Mutating a nanobody against a solute-binding protein from Rhizobiaceae

The target is the solute-binding protein family 3/N-terminal domain-containing protein from Rhizobiaceae: MKTLLLTLCLSLAPLSAPLAETLHFVTEEYAPFNYSKDGRITGIAVEQVEAIAKAVGIDYTIEIMPWARAFAMAENQPMNCVFTTGYNRDRADRFAWVNPLLKDEMVLLKRKDGSKGPASTREALAMKVGSQRGDFAVEALEELGFKDIDLATDIDISVRKLLSGRIDLMPTSIKTYENLVNQGQPVEKAMLMAGQIYGLACHKDTPPDLIERLQAALDQLIVSGEQDRIFTAYGLPPNTRTADGGAKK
The binder is a nanobody, and its starting sequence is the first parent: QVQLVESGGGLVQAGGSLRLSCAASGFTLSNSFAHWYRQAPGKEREWVAAISGRSGVTHYADSVKGRFTISRDNAKNTVYLQMNSLKPEDTAVYYCNVEPQSHSGWFFEYWGQGTQVTVSA

The predicted pose of the binder on its target:
């Protein structure tokens, strides 16, 4: 009697638990955005990067190193992201981006003469604008829709034109505006004009679904007002104008 | 010819509905952050609703949650505010604010001229 035991080997092939994919975040020392304090890496950008990674549920590391090395790692090594990275046309296709972690703002200035500034973009575009030849803000003015920009040789000439009424508006950084006010120049901010964005630049082969989830998490930080709360906790102005930030002055 | 124009305001009885539109021309709204603000007479401009750029995440002021819905139609280059169960306290000029991002790395901020909403008791 031959008893044929067909042993059905259910090969429980171990479902190889996929090794938990780890995102490696890298950056430079740059307080208050990313820095080492008391043996911990912290800062405005670090808090956002940690918040979005946790919201997505991905394992991650954060490391501070010289910028050139951080940038090269994110460009050349899968699953590496350099953060607090300026976004521009030359870099747009070199990385998979999550934006914005922060903005560097430019404003349009007007004379401080008791008049109200433009209430809308259409009103601003009907006003005379001036800048300087070769100034970086000229590209931003043109993209905003200004035409026939009054180009002066230097900023002092543009300021004199503003104060004399030859131009109604001129762009400047917040730092330059503050310096003009400290010099006693009768100028004030008319409106936010534009800004440069800085973000998370991931290796271009980072899974697109992971990038989209990180972006959705960042978008939630922004629209809920949590991003602005992080900035104000470090004593800085809000990064955006969100629900919790409102129309703050 | 860059402009941002609100429409759809008017006079409505309490409990009624209005749909505000914010139409962009001279630039593209796709992947933009958009907001609605309102300003009642004698008050500061207050934020009402937001829709994020790429992912379309929305957020609302507590005073309008459950009654107002922000949306975006990129094909029509337009942002909407659907306002339901309107109250006299919703009476204000409503402003659209849009922050598009460009490939050059600049973001911009555009404001409309506003549309009046009046809710009668």
């Amino acid at each position: 009697m031959k008893t044929l035991l067909l042993t059905l080997c259910l090969s429980l092939a171990p479902l190889s638990a996929p090794l938990a994919e780890t995102l490696h975040f890298v950056t430079e020392e740059y307080a208050p955005f990313n820095y080492s304090k008391d043996g911990r890496i912290t800062g405005i950008a670090v808090e956002q990067v940690e918040a979005i990674a946790k919201a997505v549920g991905i394992d991650y590391t954060i490391e501070i190193m010289p910028w050139a090395r951080a940038f090269a790692m994110a460009e050349n090594q899968p699953m590496n992201c350099v953060f607090t990275t300026g976004y521009n046309r030359d870099r747009a296709d070199r990385f998979a981006w999550v934006n914005p972690l922060l903005k560097d703002e430019m404003v349009l200035l007007k004379r401080k003469d008791g008049s109200k500034g433009p209430a809308s973009t259409r009103e601003a575009l009907a006003m005379k604008v001036g800048s300087q030849r070769g100034d970086f803000a000229v590209e931003a003015l043109e993209e905003l829709g200004f035409k026939d920009i009054d180009l002066a040789t230097d900023i002092d000439i543009s300021v004199r034109k503003l104060l004399s009424g030859r131009i109604d508006l001129m762009p400047t950084s917040i730092k330059t505006y503050e310096n003009l006010v400290n010099q006693g120049q009768p100028v004030e901010k008319a409106m936010l004009m534009a800004g440069q964005i800085y973000g998370l630049a991931c290796h271009k082969d980072t899974p697109p679904d992971l990038i989209e989830r990180l972006q959705a998490a960042l978008d939630q930080l922004i629209v809920s007002g949590e991003q602005d709360r992080i900035f104000t906790a470090y004593g800085l102005p809000p990064n955006t104008r969100t629900a919790d930030g409102g129309a703050k002055k | 010819q860059v402009q941002l124009v609100e429409s759809g305001g008017g006079l409505v009885q309490a409990g009624g509905s209005l749909r505000l539109s914010c139409a962009a021309s001279g630039f593209t709204l796709s992947n933009s952050f958009a907001h609605w603000y309102r300003q009642a007479p004698g008050k500061e401009r207050e934020w009402v609703a937001a829709i994020s750029g790429r992912s379309g995440v929305t957020h609302y002021a507590d005073s309008v949650k459950g009654r107002f819905t922000i949306s975006r139609d990129n094909a029509k280059n337009t942002v909407y505010l659907q306002m339901n169960s309107l109250k006299p306290e919703d009476t204000a000029v409503y402003y659209c604010n849009v922050e598009p991002q460009s490939h050059s790395g600049w973001f911009f901020e555009y404001w409309g001229q506003g549309t009046q909403v009046t809710v009668s008791a």
Structures and outcomes alike are read from a structure prediction model and not measured in a lab; residues are numbered sequentially along each chain.

1. True or false: the F107L candidate is predicted to outperform the parent sequence in binding the target.

Result: False, it is predicted to underperform, and the parent sequence stays. F107, in the binder's CDR3, lies against target residues K103, A194, G195 and I197, and its backbone hydrogen-bonds with the backbone of G195. With leucine, the model no longer settles on a reliable placement. A likely reason is that leucine lacks the flat aromatic ring that covers this patch.

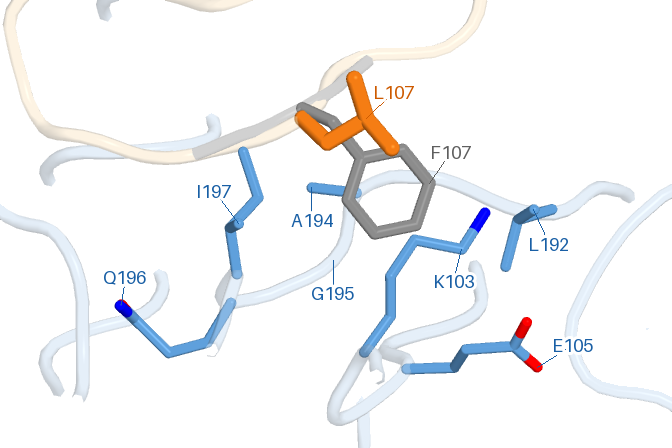
F107L in close-up, with the old side chain gray, the new one orange and target residues, including K103, A194, G195 and I197, in blue. In every panel, a dashed line is a polar contact in that particular model; a bond that most other predictions lack is treated as absent in the text.

2. In a hypothetical where the parent sequence acquires R54F, which direction would predicted binding move?

Result: Downward, most likely, so the mutation is not kept. R54 sits in CDR2, where its side chain hydrogen-bonds to the backbone of target W97 and to the side chain of Q215. Phenylalanine leaves the model without a dependable pose. It is hydrophobic and uncharged, so it cannot replace those polar contacts, which probably explains the loss.

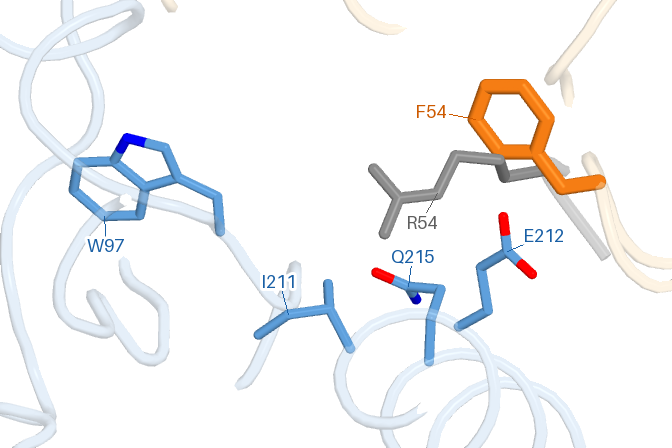
R54F in close-up, with target residues W97, I211, E212 and Q215.

3. Summarise the predicted binding consequence of the F107Y candidate for the target.

Result: Unaltered binding, as far as the prediction can tell; with no gain, the parent sequence is retained. Y107 still rests on target K103, G195 and I197 and keeps the backbone hydrogen bond with G195, though the contact with A194 drops out. Tyrosine is phenylalanine plus a hydroxyl group, so the aromatic ring survives. That may be why this swap is tolerated where leucine was not.

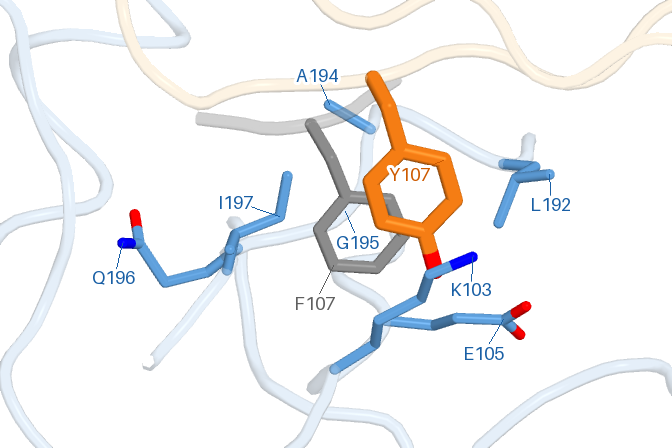
F107Y in close-up, with target residues including K103, A194, G195 and I197.

4. Does S104R cost us anything in predicted binding to the target?

Result: Yes, predicted binding is lost, and the parent sequence carries on unchanged. S104 is a small CDR3 residue that hydrogen-bonds to target E143. Arginine's positive charge might look like a good match for that glutamate, yet the model finds no placement it can trust. Size is the likelier problem: arginine is far bulkier than serine.

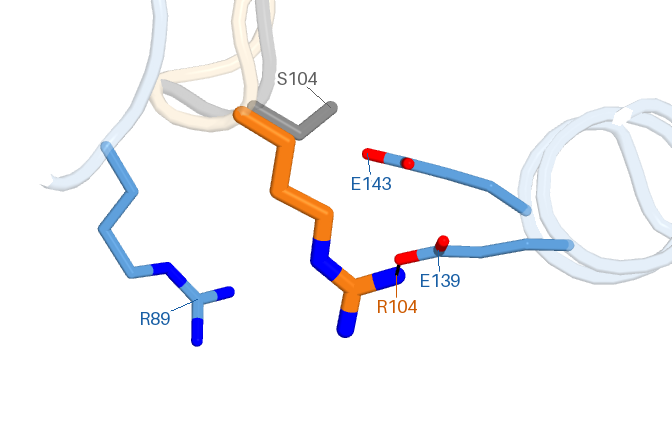
S104R in close-up, with target residues R89, E139 and E143.

5. Relative to the parent sequence, is the G105R candidate a tighter or a looser predicted binder of the target?

Result: Looser, by prediction, so G105 stays. This CDR3 glycine has no side chain, and it meets the target through a backbone-to-backbone hydrogen bond with I197. Once arginine is there, the modelled interface becomes uncertain. The simplest inference is that a long, charged side chain does not fit where there was none before.

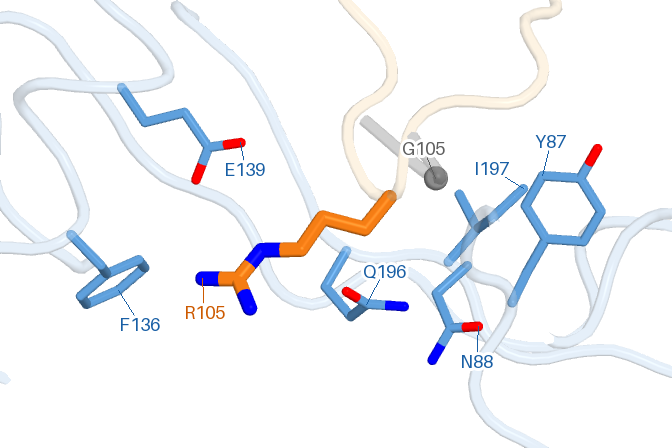
G105R in close-up, with target residues including N88, F136, Q196 and I197.

6. True or false: the candidate carrying S52H and G56A together is predicted to outperform the parent sequence.

Result: False, it is predicted to underperform, and neither mutation is carried forward. Both positions are in CDR2. S52 touches target D219 and hydrogen-bonds to it, while G56 has no lasting contact with the target. The double mutant gives no clear pose. Losing the serine's contact with D219 could be responsible, but the two changes came together and the blame cannot be divided.

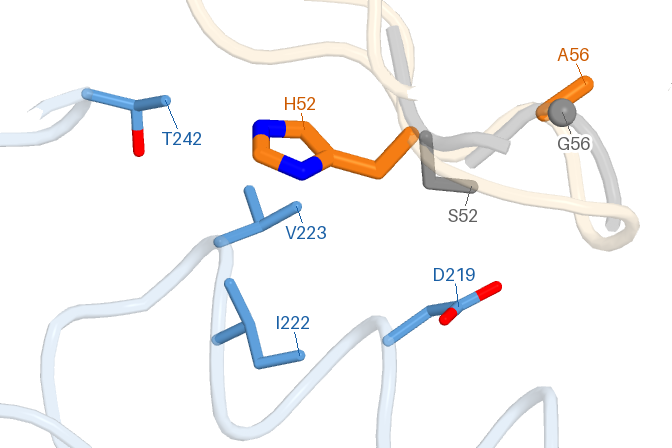
S52H and G56A in close-up, with target residues D219, I222, V223 and T242.

7. In a hypothetical where the parent sequence acquires E109V, which direction would predicted binding move?

Result: Upward, most likely, and E109V joins the parent sequence. E109, late in CDR3, forms a salt bridge with target R241. V109 gives that up, rests against L192 and M193 instead, and makes a backbone hydrogen bond with M193. Valine's nonpolar side chain plausibly suits these two hydrophobic neighbours. Elsewhere, binder R45 now hydrogen-bonds to the backbone of A119, and W111 and Q113 reach S120 and R122, while W106 loses its contact with A140.

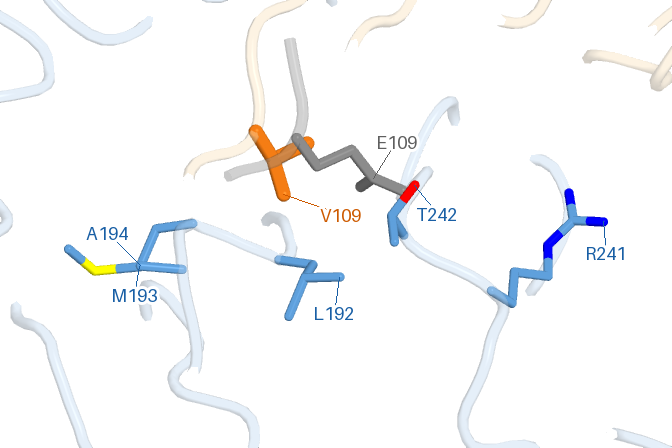
E109V in close-up, with target residues L192, M193, A194, R241 and T242.

8. Summarise the predicted binding consequence of the S55T plus H103V candidate for the target.

Result: Enhanced binding, by prediction, and both mutations are carried forward. In CDR2, S55 touches target A216 and hydrogen-bonds to D219; T55 keeps both contacts and adds packing on Q215 and D219. In CDR3, H103 only grazes the target around R89, whereas V103 forms a backbone hydrogen bond with R89. Binder R54 also shifts, exchanging W97 and Q215 for the backbone of N99 and a salt bridge with D219. Threonine's extra methyl group may help, but the gain belongs to the pair.

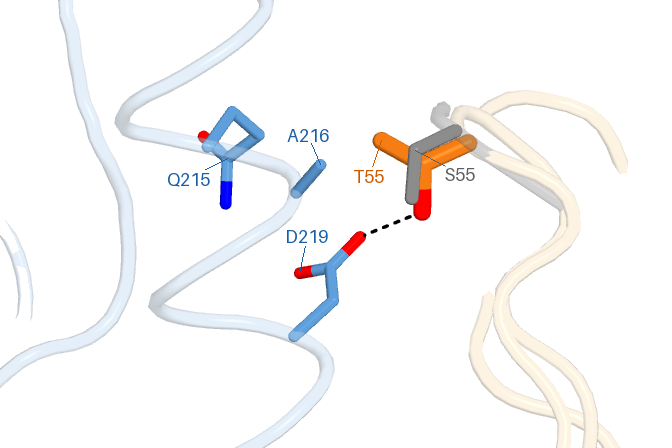
S55T in close-up, with target residues Q215, A216 and D219.

9. Does F108L cost us anything in predicted binding to the target?

Result: Yes, predicted binding is lost, and F108 remains. This CDR3 phenylalanine packs against target A140, E143, L144 and A194. L108 holds the first three but loses A194, and two more distant contacts, Y95 with A119 and Q113 with R122, disappear too. A new hydrogen bond from S102 to E143 does not make up for this. Leucine's smaller surface probably covers the patch less well.

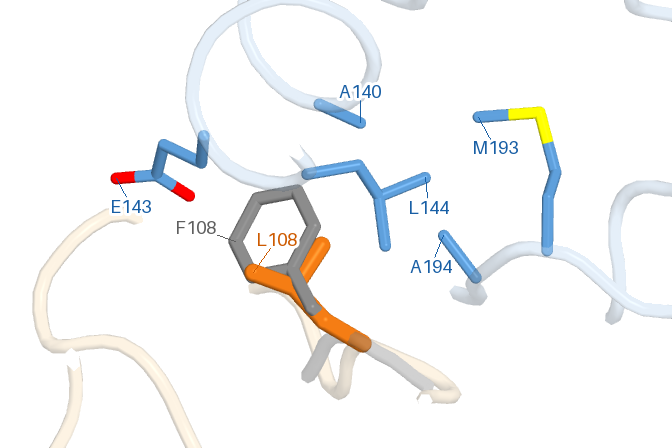
F108L in close-up, with target residues A140, E143, L144, M193 and A194.

10. Relative to the parent sequence, is the V103L candidate a tighter or a looser predicted binder of the target?

Result: Neither; predicted affinity matches the reference, and V103 is kept. The contact here is a backbone hydrogen bond with target R89, and L103 makes it just as V103 does. Since both side chains are hydrophobic and the bond does not depend on them, a tie is unsurprising. W47 picks up a contact with R241, with no visible benefit.

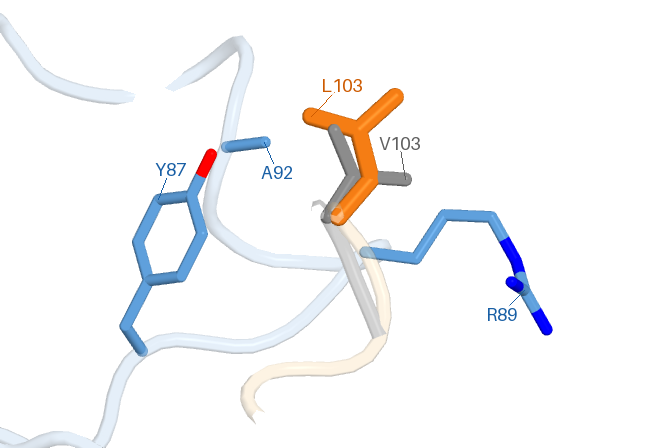
V103L in close-up, with target residues Y87, R89 and A92.

11. True or false: the T58L candidate is predicted to outperform the parent sequence in binding the target.

Result: False, it is predicted to underperform, so T58 stays. This CDR2 residue sits at the edge of the interface, with only light contact to target Q220 and V223, and leucine touches them no more firmly. The visible losses are elsewhere: R54 lets go of both the backbone of N99 and the salt bridge with D219. Why a change at position 58 should cause that is not clear from the contacts.

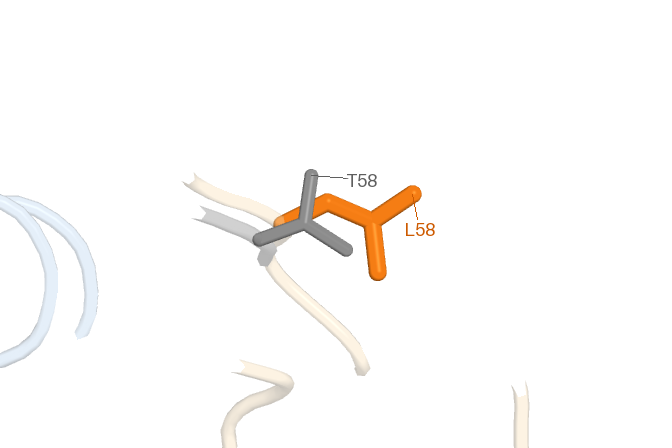
T58L in close-up, where no target residue is close enough to be drawn.

12. In a hypothetical where the parent sequence acquires R54Y and T58R together, which direction would predicted binding move?

Result: Downward, most likely, and by a large margin; both mutations are dropped. R54 hydrogen-bonds to the backbone of target N99, packs on Q215 and forms a salt bridge with D219. Y54 manages only a light touch on Q215, and R58 finds no stable partner. Nearby, A50 loses V223, while T55 and V57 lose their packing on D219. Loss of the positive charge at position 54 is a plausible contributor, though the pair cannot be separated.

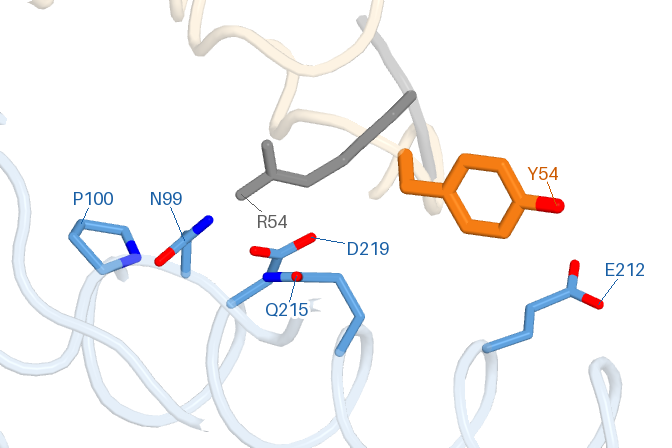
R54Y in close-up, with target residues N99, P100, E212, Q215 and D219.

13. Summarise the predicted binding consequence of the S52T candidate for the target.

Result: Strongly reduced binding, by prediction, and S52 is retained. Oddly, T52 preserves both the hydrogen bond to target D219 and the packing against it. The damage shows up around it: F33 loses D219 and V223, and R54 loses the backbone of N99. Threonine is slightly larger than serine, so it may crowd its neighbours, but that is only an inference.

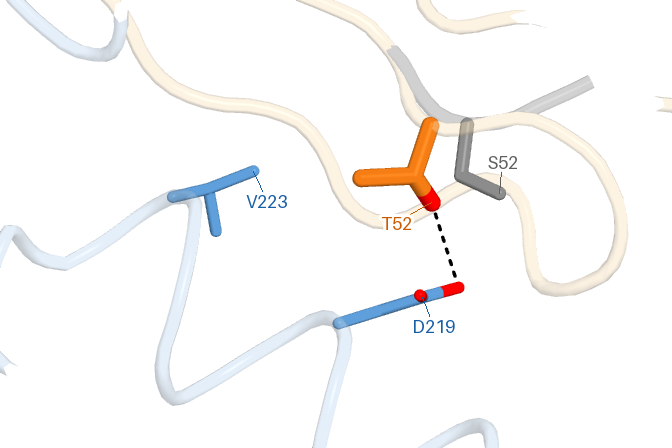
S52T in close-up, with target residues D219 and V223.

14. Does S104G cost us anything in predicted binding to the target?

Result: Yes, predicted binding is lost, and the parent sequence still has S104. In the current parent this serine only skims target Y87, N88 and R89, and glycine does the same. W47 and Y110 even gain contacts, with R241 and T121. The contacts therefore do not explain the drop.

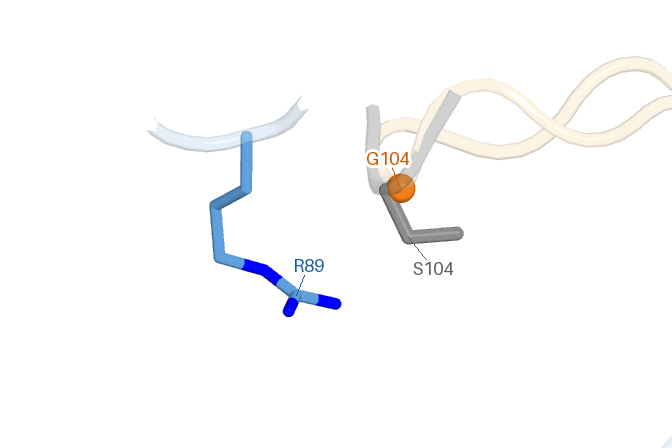
S104G in close-up, with target residue R89.

15. Relative to the parent sequence, is the R54N plus V103D candidate a tighter or a looser predicted binder of the target?

Result: Looser, by prediction, and neither mutation is adopted. N54 hydrogen-bonds to the backbone of target W97 and packs on it, but gives up the salt bridge with D219. D103 gains a salt bridge with R89. The whole pose shifts, and F33 moves off D219, I222 and V223 and onto I197. The new charge pair evidently does not offset the other changes, though which mutation does the harm is unresolved.

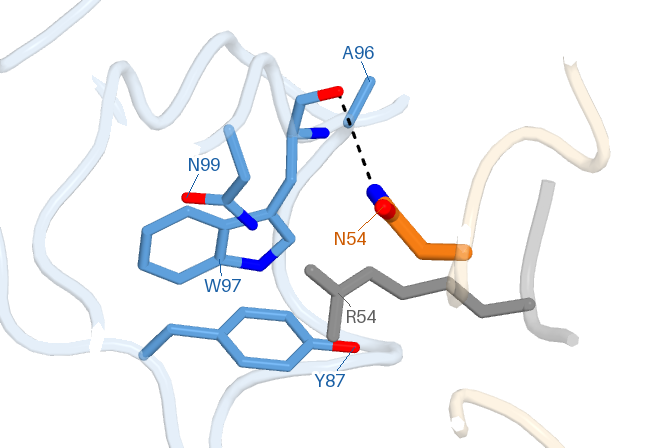
R54N in close-up, with the old binder laid onto the new pose and target residues Y87, A96, W97 and N99.

16. True or false: the Y110R candidate is predicted to outperform the parent sequence in binding the target.

Result: True, it is predicted to outperform it, and Y110R enters the parent sequence. Y110, at the end of CDR3, packs on target L144, while R110 has no lasting contact of its own. The pose shifts instead: R54 returns to the backbone of W97 and to Q215, and E99 gains a hydrogen bond to T240. In exchange, R54 loses N99 and D219, and R45 loses A119. The contacts do not show how arginine at 110 brings this about.

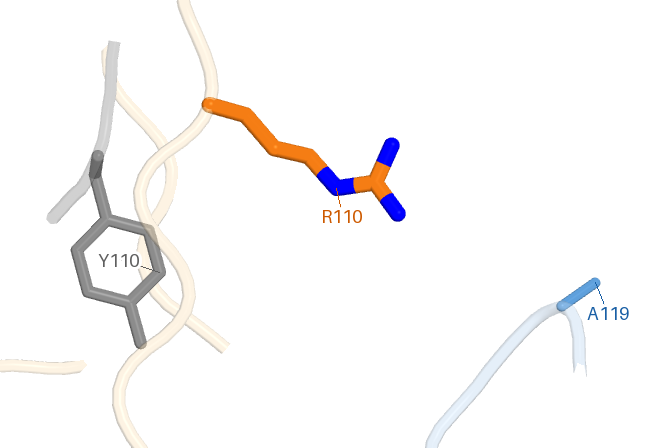
Y110R in close-up, with the old binder laid onto the new pose and target residue A119.

The overall best is this last candidate, which combines S55T, H103V, E109V and Y110R and is predicted to bind far better than the starting design: QVQLVESGGGLVQAGGSLRLSCAASGFTLSNSFAHWYRQAPGKEREWVAAISGRTGVTHYADSVKGRFTISRDNAKNTVYLQMNSLKPEDTAVYYCNVEPQSVSGWFFVRWGQGTQVTVSA

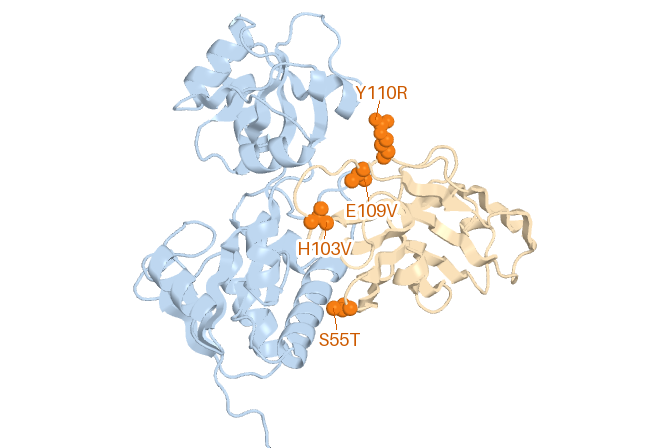
The whole final complex, with the target pale blue, the binder pale orange and the side chains that differ from the start shown as orange spheres.

What this target wants from a binder

The predictions favor a polar, well-anchored CDR2. Position 54 calls for arginine: in the final model it pairs with target E212 and hydrogen-bonds to Q215 and the backbone of W97. Phenylalanine alone fares worse there, as do tyrosine and asparagine in double mutants. Position 52 favors serine facing D219, since even threonine is costly. Threonine at 55 looks favorable, but it was only tested alongside H103V. F33 supplies hydrophobic contact with I222 and V223, although it was never mutated.

In CDR3, position 107 needs an aromatic side chain, with phenylalanine and tyrosine about equal, and 108 prefers phenylalanine to leucine. Valine suits 109, near L192 and M193. Position 103 accepts valine or leucine. Serine at 104 and glycine at 105 are best left alone: arginine hurts at both, and glycine hurts at 104. Arginine at 110 helps for reasons the contacts leave open.

What to avoid, then, is bulk at 104 and 105, loss of the positive charge at 54, and leucine in place of the phenylalanines at 107 and 108. T58 also deserves caution, because leucine there is unfavorable despite the residue's light contact. All of this is what the predictions favor, and whether any of these designs truly binds remains unknown.